Scientist: The target is a bacterial DUF3240 family protein: MKFLIITSVKEHEKDVLNLFKKAKITAFSDVDINGFKTNSAENLIDNWFSNSTDKIRSTLFFTFTEKEKIAVLLEAFKQFNQQKNLINPLRAIVLDVAQFI
The starting nanobody, numbered sequentially, is: EVQLVESGGGLVQAGGSLRLSCAASGFISDDDFAYWYRQAPGKEREWVAAIFGRSTAFYADSVKGRFTISRDNSKNTVYLQMNSLKPEDTAVYYCNVDYDDDDGGTYDYWGQGTQVTVSS

Predicted structure:
């Protein structure tokens, strides 16, 4: 069991949903967030931790799934970022789950 | 509408090999995932393998090292090479391709399955 967090700018929200479908993710949650960025230009994670005046409307998605679906999803996100040459790429974070109910 | 037809199943001795084919009536692009699943009697359908792009392949732990998924886009065909078969590989094998239809078309296509039986 893994915990997957993905962030995307709002413009790519539908694309993330499509990639979830392709990877057979049938249950997930999302929340609207604001990304903040300073002059560090290539890393979406910098947008999360910055006190910049540049605010980027974004969506955070999360799901619990198996490692096999994670591998499929990470490859799909990687190729999406490359195909679009994104200034604000999709970011994915995978965590181990120690316990769940 | 896309139709998928699996073939290549049959009866084989443990340790043997089979190659499954999944012929699609529509185009399979490098942006599509193709999957193999299997279902043994009385069990839920389980994932076996996936291929994305030209050759990026993913496998369930139970088949890793023994099965190889591949595709030939010129023939709209996905393959599953199964080596070192075990009796627990006995199942109906299904091909699945997930297409993006615009605005609410059908997104999931499944074949009817091909039976693989591995005798001990």
């Amino acid at each position: 069991m893994k915990f997957l967090i993905i962030t995307s700018v709002k413009e790519h929200e539908k694309d993330v949903l499509n990639l979830f479908k392709k990877a057979k993710i049938t249950a997930f949650s999302d929340v609207d967030i604001n990304g903040f960025k300073t002059n560090s230009a290539e890393n979406l994670i910098d947008n999360w931790f910055s006190n910049s005046t540049d605010k980027i409307r974004s969506t955070l998605f999360f799901t619990f799934t198996e490692k096999e679906k994670i591998a499929v999803l990470l490859e799909a996100f990687k190729q999406f970022n490359q195909q679009k040459n994104l200034i604000n790429p999709l970011r994915a974070i995978v965590l181990d789950v120690a316990q769940f109910i | 509408e896309v139709q998928l037809v699996e073939s290549g199943g049959g009866l084989v001795q443990a340790g043997g090999s089979l190659r499954l084919s999944c012929a699609a009536s529509g185009f399979i692009s490098d942006d599509d995932f193709a999957y193999w699943y299997r279902q043994a009697p009385g069990k839920e359908r389980e994932w076996v393998a996936a291929i994305f792009g030209r050759s990026t392949a993913f496998y369930a732990d139970s088949v890793k090292g023994r099965f190889t998924i591949s595709r030939d886009n010129s023939k709209n065909t996905v393959y599953l090479q199964m080596n070192s078969l075990k009796p627990e590989d006995t199942a109906v094998y299904y091909c699945n391709v997930d297409y993006d239809d615009d605005d609410g078309g059908t997104y999931d296509y499944w074949g009817q399955g091909t039976q693989v039986t591995v005798s001990s």
Where is the site?

Colleague: It is mostly helical, covering parts of target Lys14 to Lys24 and Lys67 to Gln83. Structures and binding changes alike are computed, not measured. Each step is compared with the parent, the best design so far, initially one with no reliable placement.

Scientist: What do the binder substitutions p.Asp32Val in CDR1 and p.Phe52Tyr in CDR2 do?

Colleague: They are predicted to impair binding and are dropped. Neither version docks convincingly, so contacts cannot explain why.

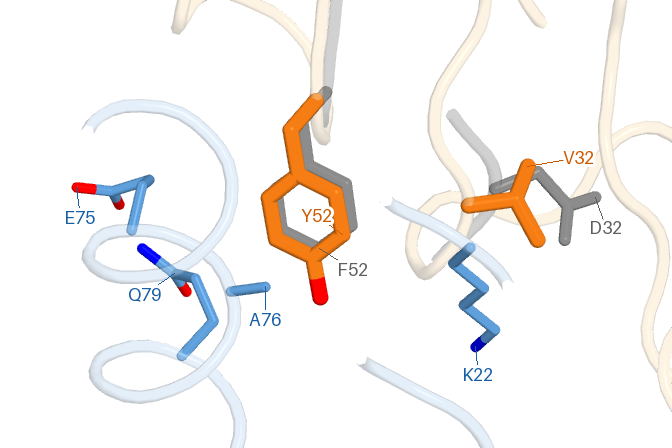
Substitutions p.Asp32Val and p.Phe52Tyr with target Lys22, Glu75, Ala76 and Gln79; in close-ups, old side chains are gray, new ones orange and target residues blue. These views use one predicted model apiece and draw its polar contacts as dashes; only those that persist from model to model count as bonds in the text.

Scientist: And p.Tyr107Glu in CDR3?

Colleague: Predicted binding is about the same. Trading a ring for an acid leaves the placement uncertain, and the parent stays.

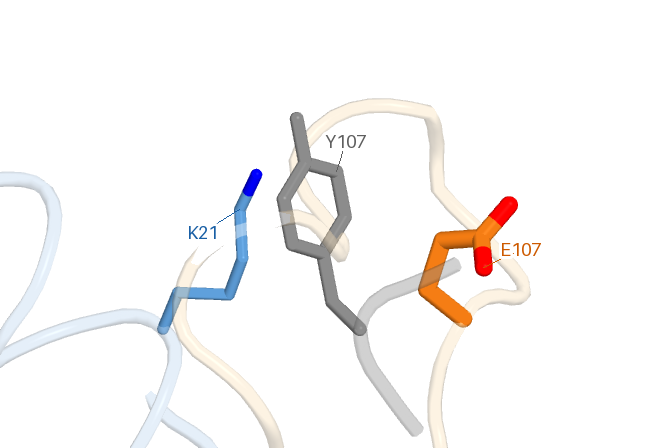
Substitution p.Tyr107Glu with target Lys21.

Scientist: What about p.Thr56Arg in CDR2 with p.Asp98Glu in CDR3?

Colleague: That design is predicted to bind more weakly and is discarded. Both side chains grow, but there is still no trustworthy pose to interpret.

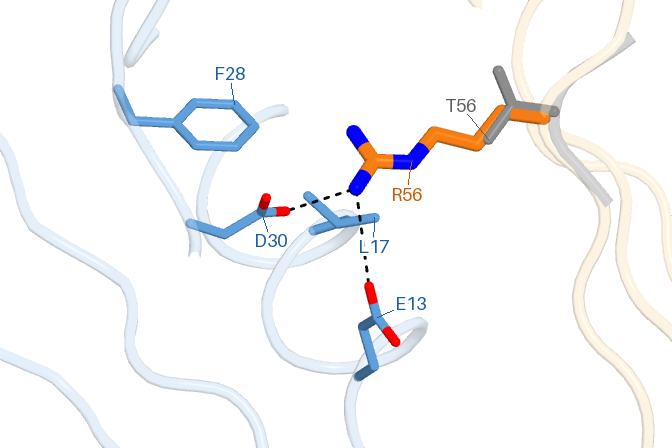
Substitution p.Thr56Arg, old binder overlaid on the new pose, with target Glu13, Leu17, Phe28 and Asp30.

Scientist: And p.Asp98Val alone?

Colleague: A large predicted gain makes this the parent. A credible pose emerges, with Val98 against target Lys22. Lysine has a hydrocarbon stem beneath its charged tip, which plausibly suits valine better than an acid that is costly to bury.

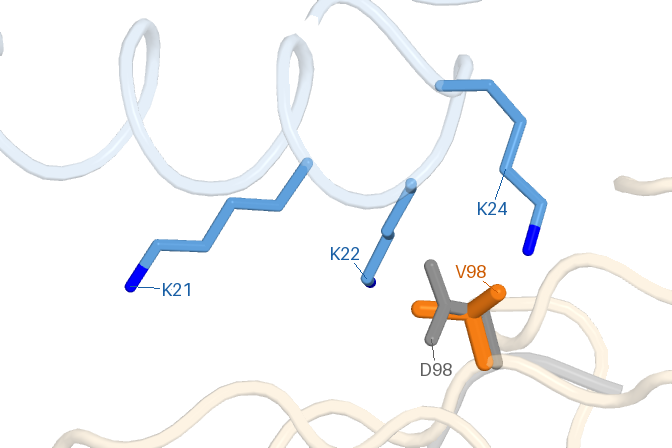
Substitution p.Asp98Val with target Lys21, Lys22 and Lys24.

Scientist: How do p.Gly53His and p.Thr56Asp fare in CDR2?

Colleague: They are predicted to diminish binding, so neither is kept. His53 leans on target Gln79, which glycine only grazed. Asp56 still touches target Glu75, now with a like charge, and lacks threonine's hydrogen bond to Gln79. Binder Thr106 also loses its hydrogen bond to target Asn18. Repulsion may contribute, but the substitutions aren't separated.

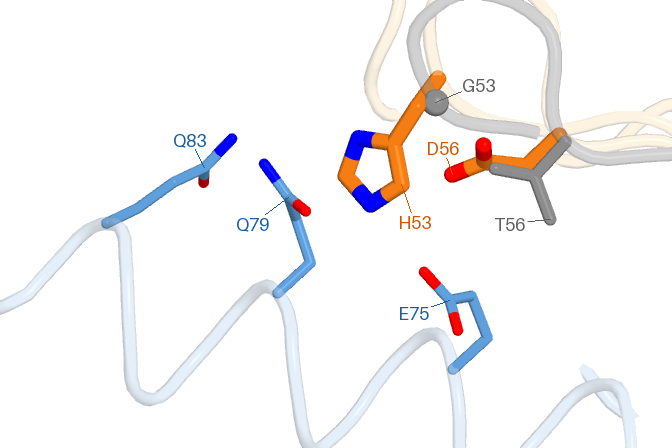
Substitutions p.Gly53His and p.Thr56Asp with target Glu75, Gln79 and Gln83.

Scientist: Suppose p.Gly53His comes with p.Asn96Gln in CDR3?

Colleague: The predicted loss is large, and the parent stands. Asn96 hydrogen-bonds to target Lys24, whereas the variant has no dependable pose. Glutamine's extra length might spoil that bond, though His53 could also be responsible.

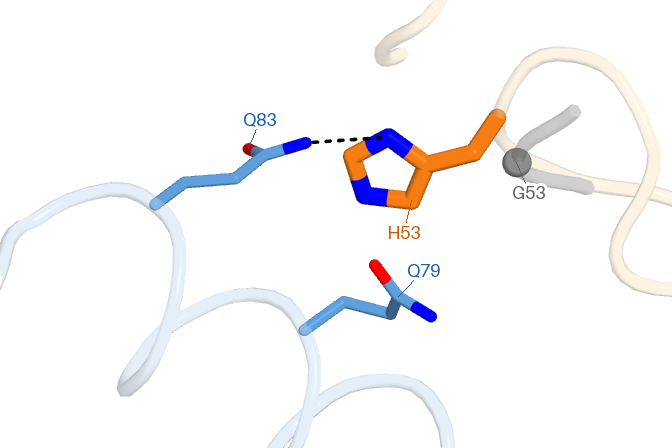
Substitution p.Gly53His with target Gln79 and Gln83.

Scientist: What happens with p.Phe52Leu and p.Thr56Ser in CDR2?

Colleague: This design is predicted to bind more tightly and becomes the parent. Leu52 keeps phenylalanine's contacts with target Val72, Glu75 and Ala76, giving up Gln79. Ser56 retains the hydrogen bond to Gln79 and adds one to Glu75. In CDR3, Asp103 gains a backbone hydrogen bond to target Lys14, while Thr106 trades its bond to Asn18 for packing. The smaller residues may fit the helix better, though neither earns individual credit.

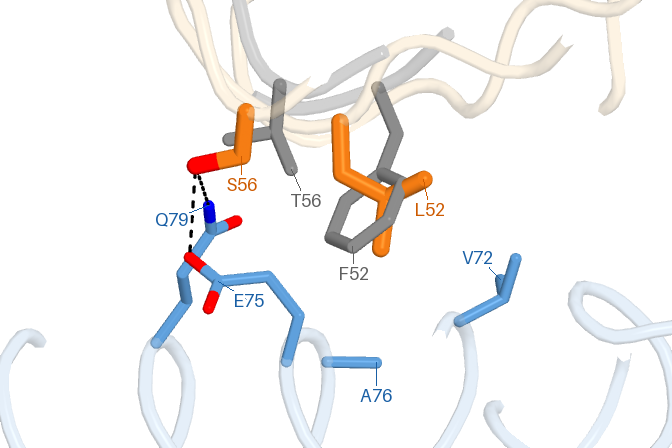
Substitutions p.Phe52Leu and p.Thr56Ser with target Val72, Glu75, Ala76 and Gln79.

Scientist: And p.Gly104Asn in CDR3?

Colleague: Predicted binding holds level, so the parent remains. Glycine's backbone hydrogen bond to target Asn18 disappears, and asparagine finds no lasting partner. The Asp103 bond and Thr106's packing against Asn18 also go, suggesting these contacts contribute little.

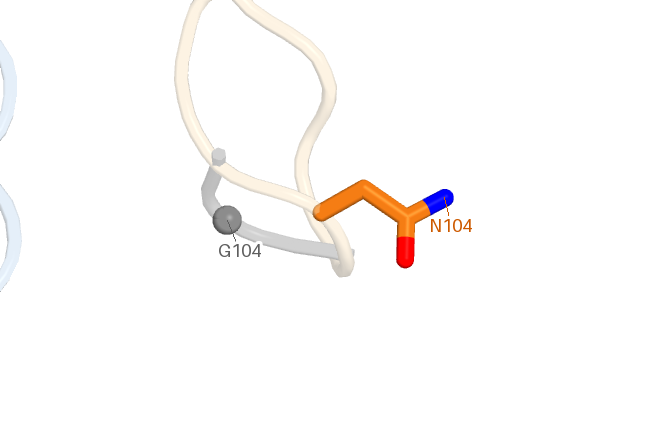
Substitution p.Gly104Asn, old binder overlaid on the new pose, with no target residue close enough to draw.

Scientist: What about its neighbor, p.Asp103Glu?

Colleague: There is no appreciable predicted change, and it isn't adopted. The longer acid only brushes target Lys14, so aspartate's backbone bond there again looks dispensable.

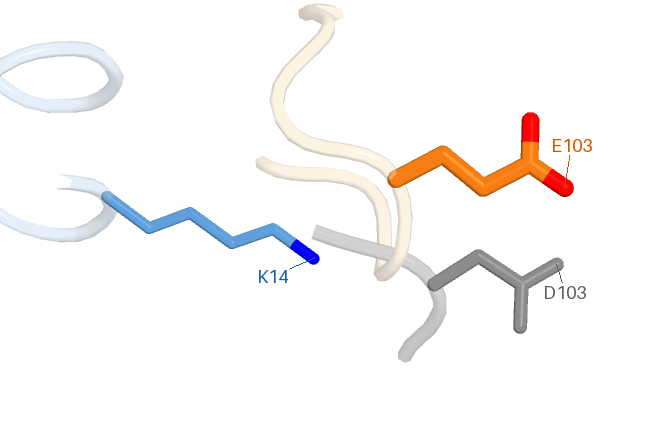
Substitution p.Asp103Glu with target Lys14.

Scientist: How about p.Phe58Asp in CDR2 with p.Asp100Glu in CDR3?

Colleague: They are predicted to impair binding severely and are rejected. Phe58 covers target Ala71, Val72 and Glu75; aspartate reaches only Ala71. Glu100 preserves the packing and salt bridge with target Lys22 and adds a hydrogen bond to Asn18, which Thr106 stops resting against. Losing the ring over a nonpolar patch seems the likelier cause.

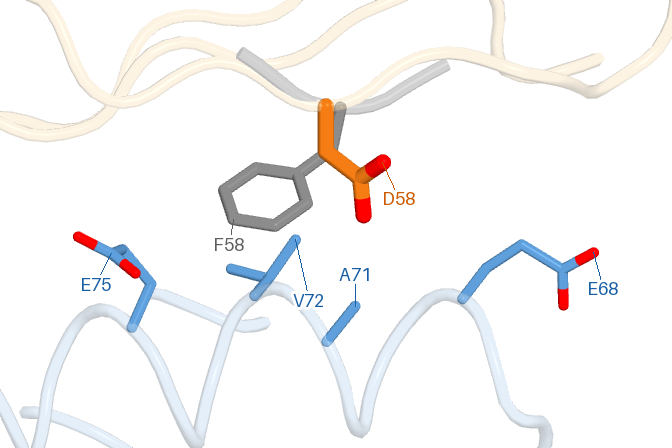
Substitution p.Phe58Asp with target Glu68, Ala71, Val72 and Glu75.

Scientist: And p.Asp31Phe in CDR1 with p.Gly104Leu in CDR3?

Colleague: Predicted binding barely moves, leaving the parent in place. Phe31 keeps the backbone hydrogen bond to target Lys22 and lies against Gln83, where aspartate hydrogen-bonded. The bonds from binder positions 103 and 104 vanish, while Leu52 and Thr106 gain bonds to target Gln79 and Asn18, respectively. These exchanges may cancel.

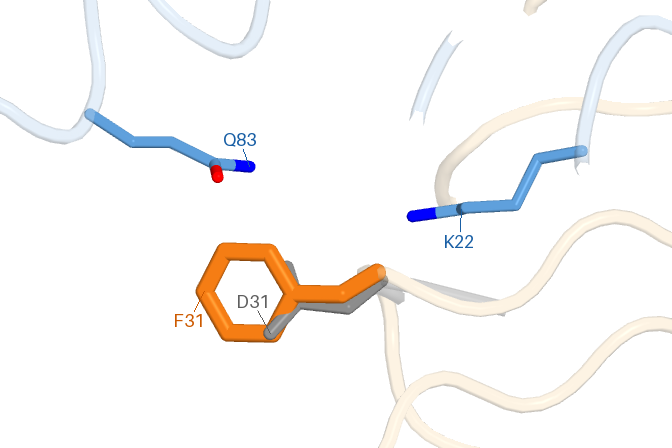
Substitution p.Asp31Phe with target Lys22 and Gln83.

Scientist: What do p.Leu52Lys and p.Phe58Ser do in CDR2?

Colleague: They bring a large predicted loss and are set aside. Lys52 keeps target Ala76 and hydrogen-bonds to Gln79 but leaves Val72 and Glu75. Ser58 merely skims the surface phenylalanine covered, and several CDR3 contacts loosen. Both substitutions strip cover from Val72, which probably outweighs the new polar contacts.

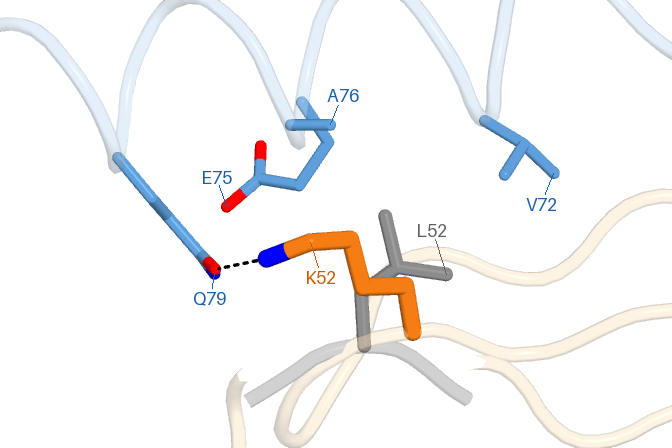
Substitution p.Leu52Lys with target Val72, Glu75, Ala76 and Gln79.

Scientist: What about p.Ile28Leu in CDR1 with p.Thr106Val in CDR3?

Colleague: The pair is predicted to boost binding and is carried forward. Position 28 has no persistent target contact either way, and Val106 meets target Asn18, Lys21 and Lys22 as threonine did. Replacing a hydroxyl with a methyl could suit the lysine stems, but the unchanged contacts don't establish a cause.

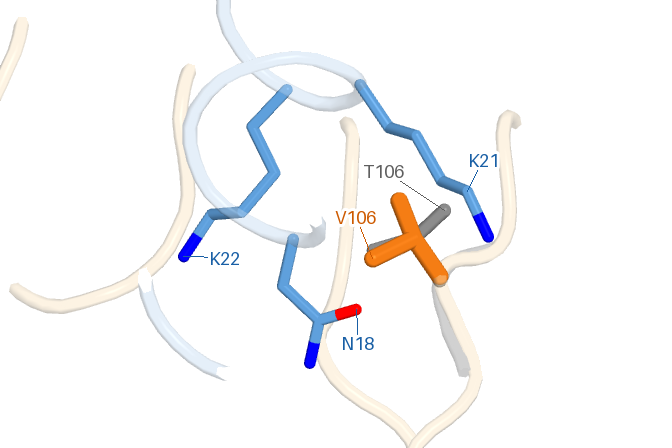
Substitution p.Thr106Val with target Asn18, Lys21 and Lys22.

Scientist: And p.Phe33Leu in CDR1 with p.Ser56Met in CDR2?

Colleague: The variant is predicted to bind more weakly, so the parent stays. Phe33 spans both target helices, touching Lys22, Ala23, Val72 and Ala76; leucine misses both alanines. Met56 rests against target Glu75 without serine's hydrogen bonds, and binder Leu52 shifts from Val72 toward Gln79. Either substitution could account for the loss.

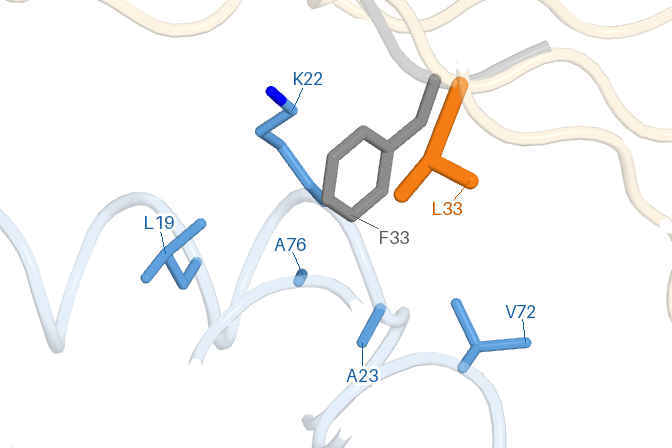
Substitution p.Phe33Leu with target Leu19, Lys22, Ala23, Val72 and Ala76.

Scientist: How does p.Gly105Asp in CDR3 fare?

Colleague: Predicted binding is essentially unchanged, and it isn't retained. Glycine hardly reaches target Asn18, and aspartate makes no stable contact. Binder Asp100 and Val106 lose packing against target Lys22, at no evident cost.

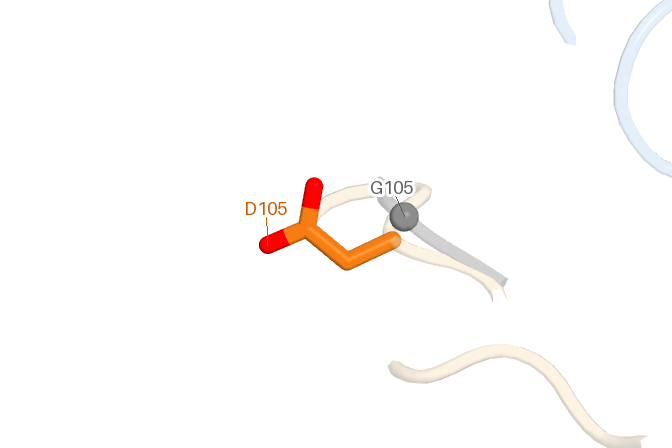
Substitution p.Gly105Asp, with no target residue close enough to draw.

Scientist: And p.Leu52Arg in CDR2?

Colleague: It is predicted to diminish binding sharply and is dropped. Arginine abandons target Val72, Glu75 and Ala76, hydrogen-bonds to Gln79 and brings positive charge near Lys22. Binder Asp31 loses its bond to Lys22, Asp100 its packing there, and Phe33 its contact with Ala23. Lost nonpolar contact and repulsion probably combine.

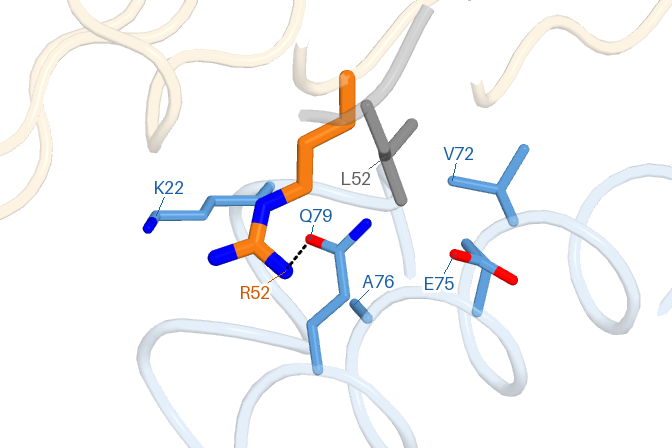
Substitution p.Leu52Arg with target Lys22, Val72, Glu75, Ala76 and Gln79.

Scientist: Which design is best overall?

Colleague: The one carrying p.Ile28Leu, p.Phe52Leu, p.Thr56Ser, p.Asp98Val and p.Thr106Val. It is predicted to bind far more tightly than the start, with moderate confidence in its interface: EVQLVESGGGLVQAGGSLRLSCAASGFLSDDDFAYWYRQAPGKEREWVAAILGRSSAFYADSVKGRFTISRDNSKNTVYLQMNSLKPEDTAVYYCNVVYDDDDGGVYDYWGQGTQVTVSS

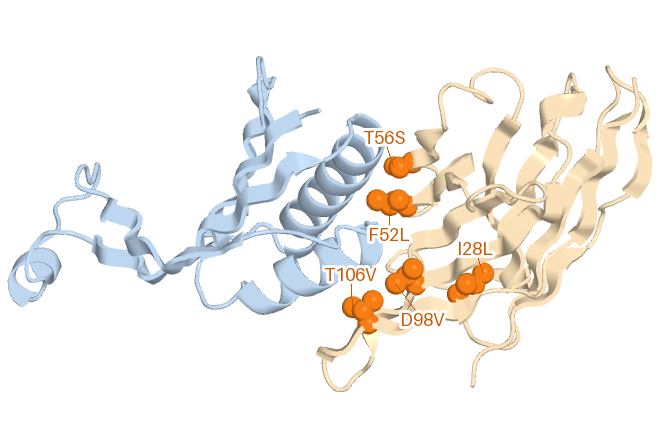
The final complex, with the target pale blue, the binder pale orange and side chains differing from the start as orange spheres.

Scientist: What does this target want from a binder?

Colleague: The predictions favor nonpolar cover for its lysine stems and its alanine and valine patch. Binder Val98 against target Lys22 has the clearest support, with Val106 nearby. Leu52 and the rings of Phe33 and Phe58 surround target Val72, though evidence for the rings comes from paired substitutions.

Polar partners complete the modelled interface: binder Ser56 offers a small hydroxyl to target Glu75 and Gln79, Asn96 hydrogen-bonds to Lys24, and Asp100 and Asp108 form salt bridges with Lys22 and Lys24, respectively. Binder positions 103 to 105 appear tolerant.

The predictions argue against positive charge at binder position 52 and an acid at 98. More tentatively, they disfavor smaller side chains at 33 and 58, histidine at 53, and bulk or charge at 56.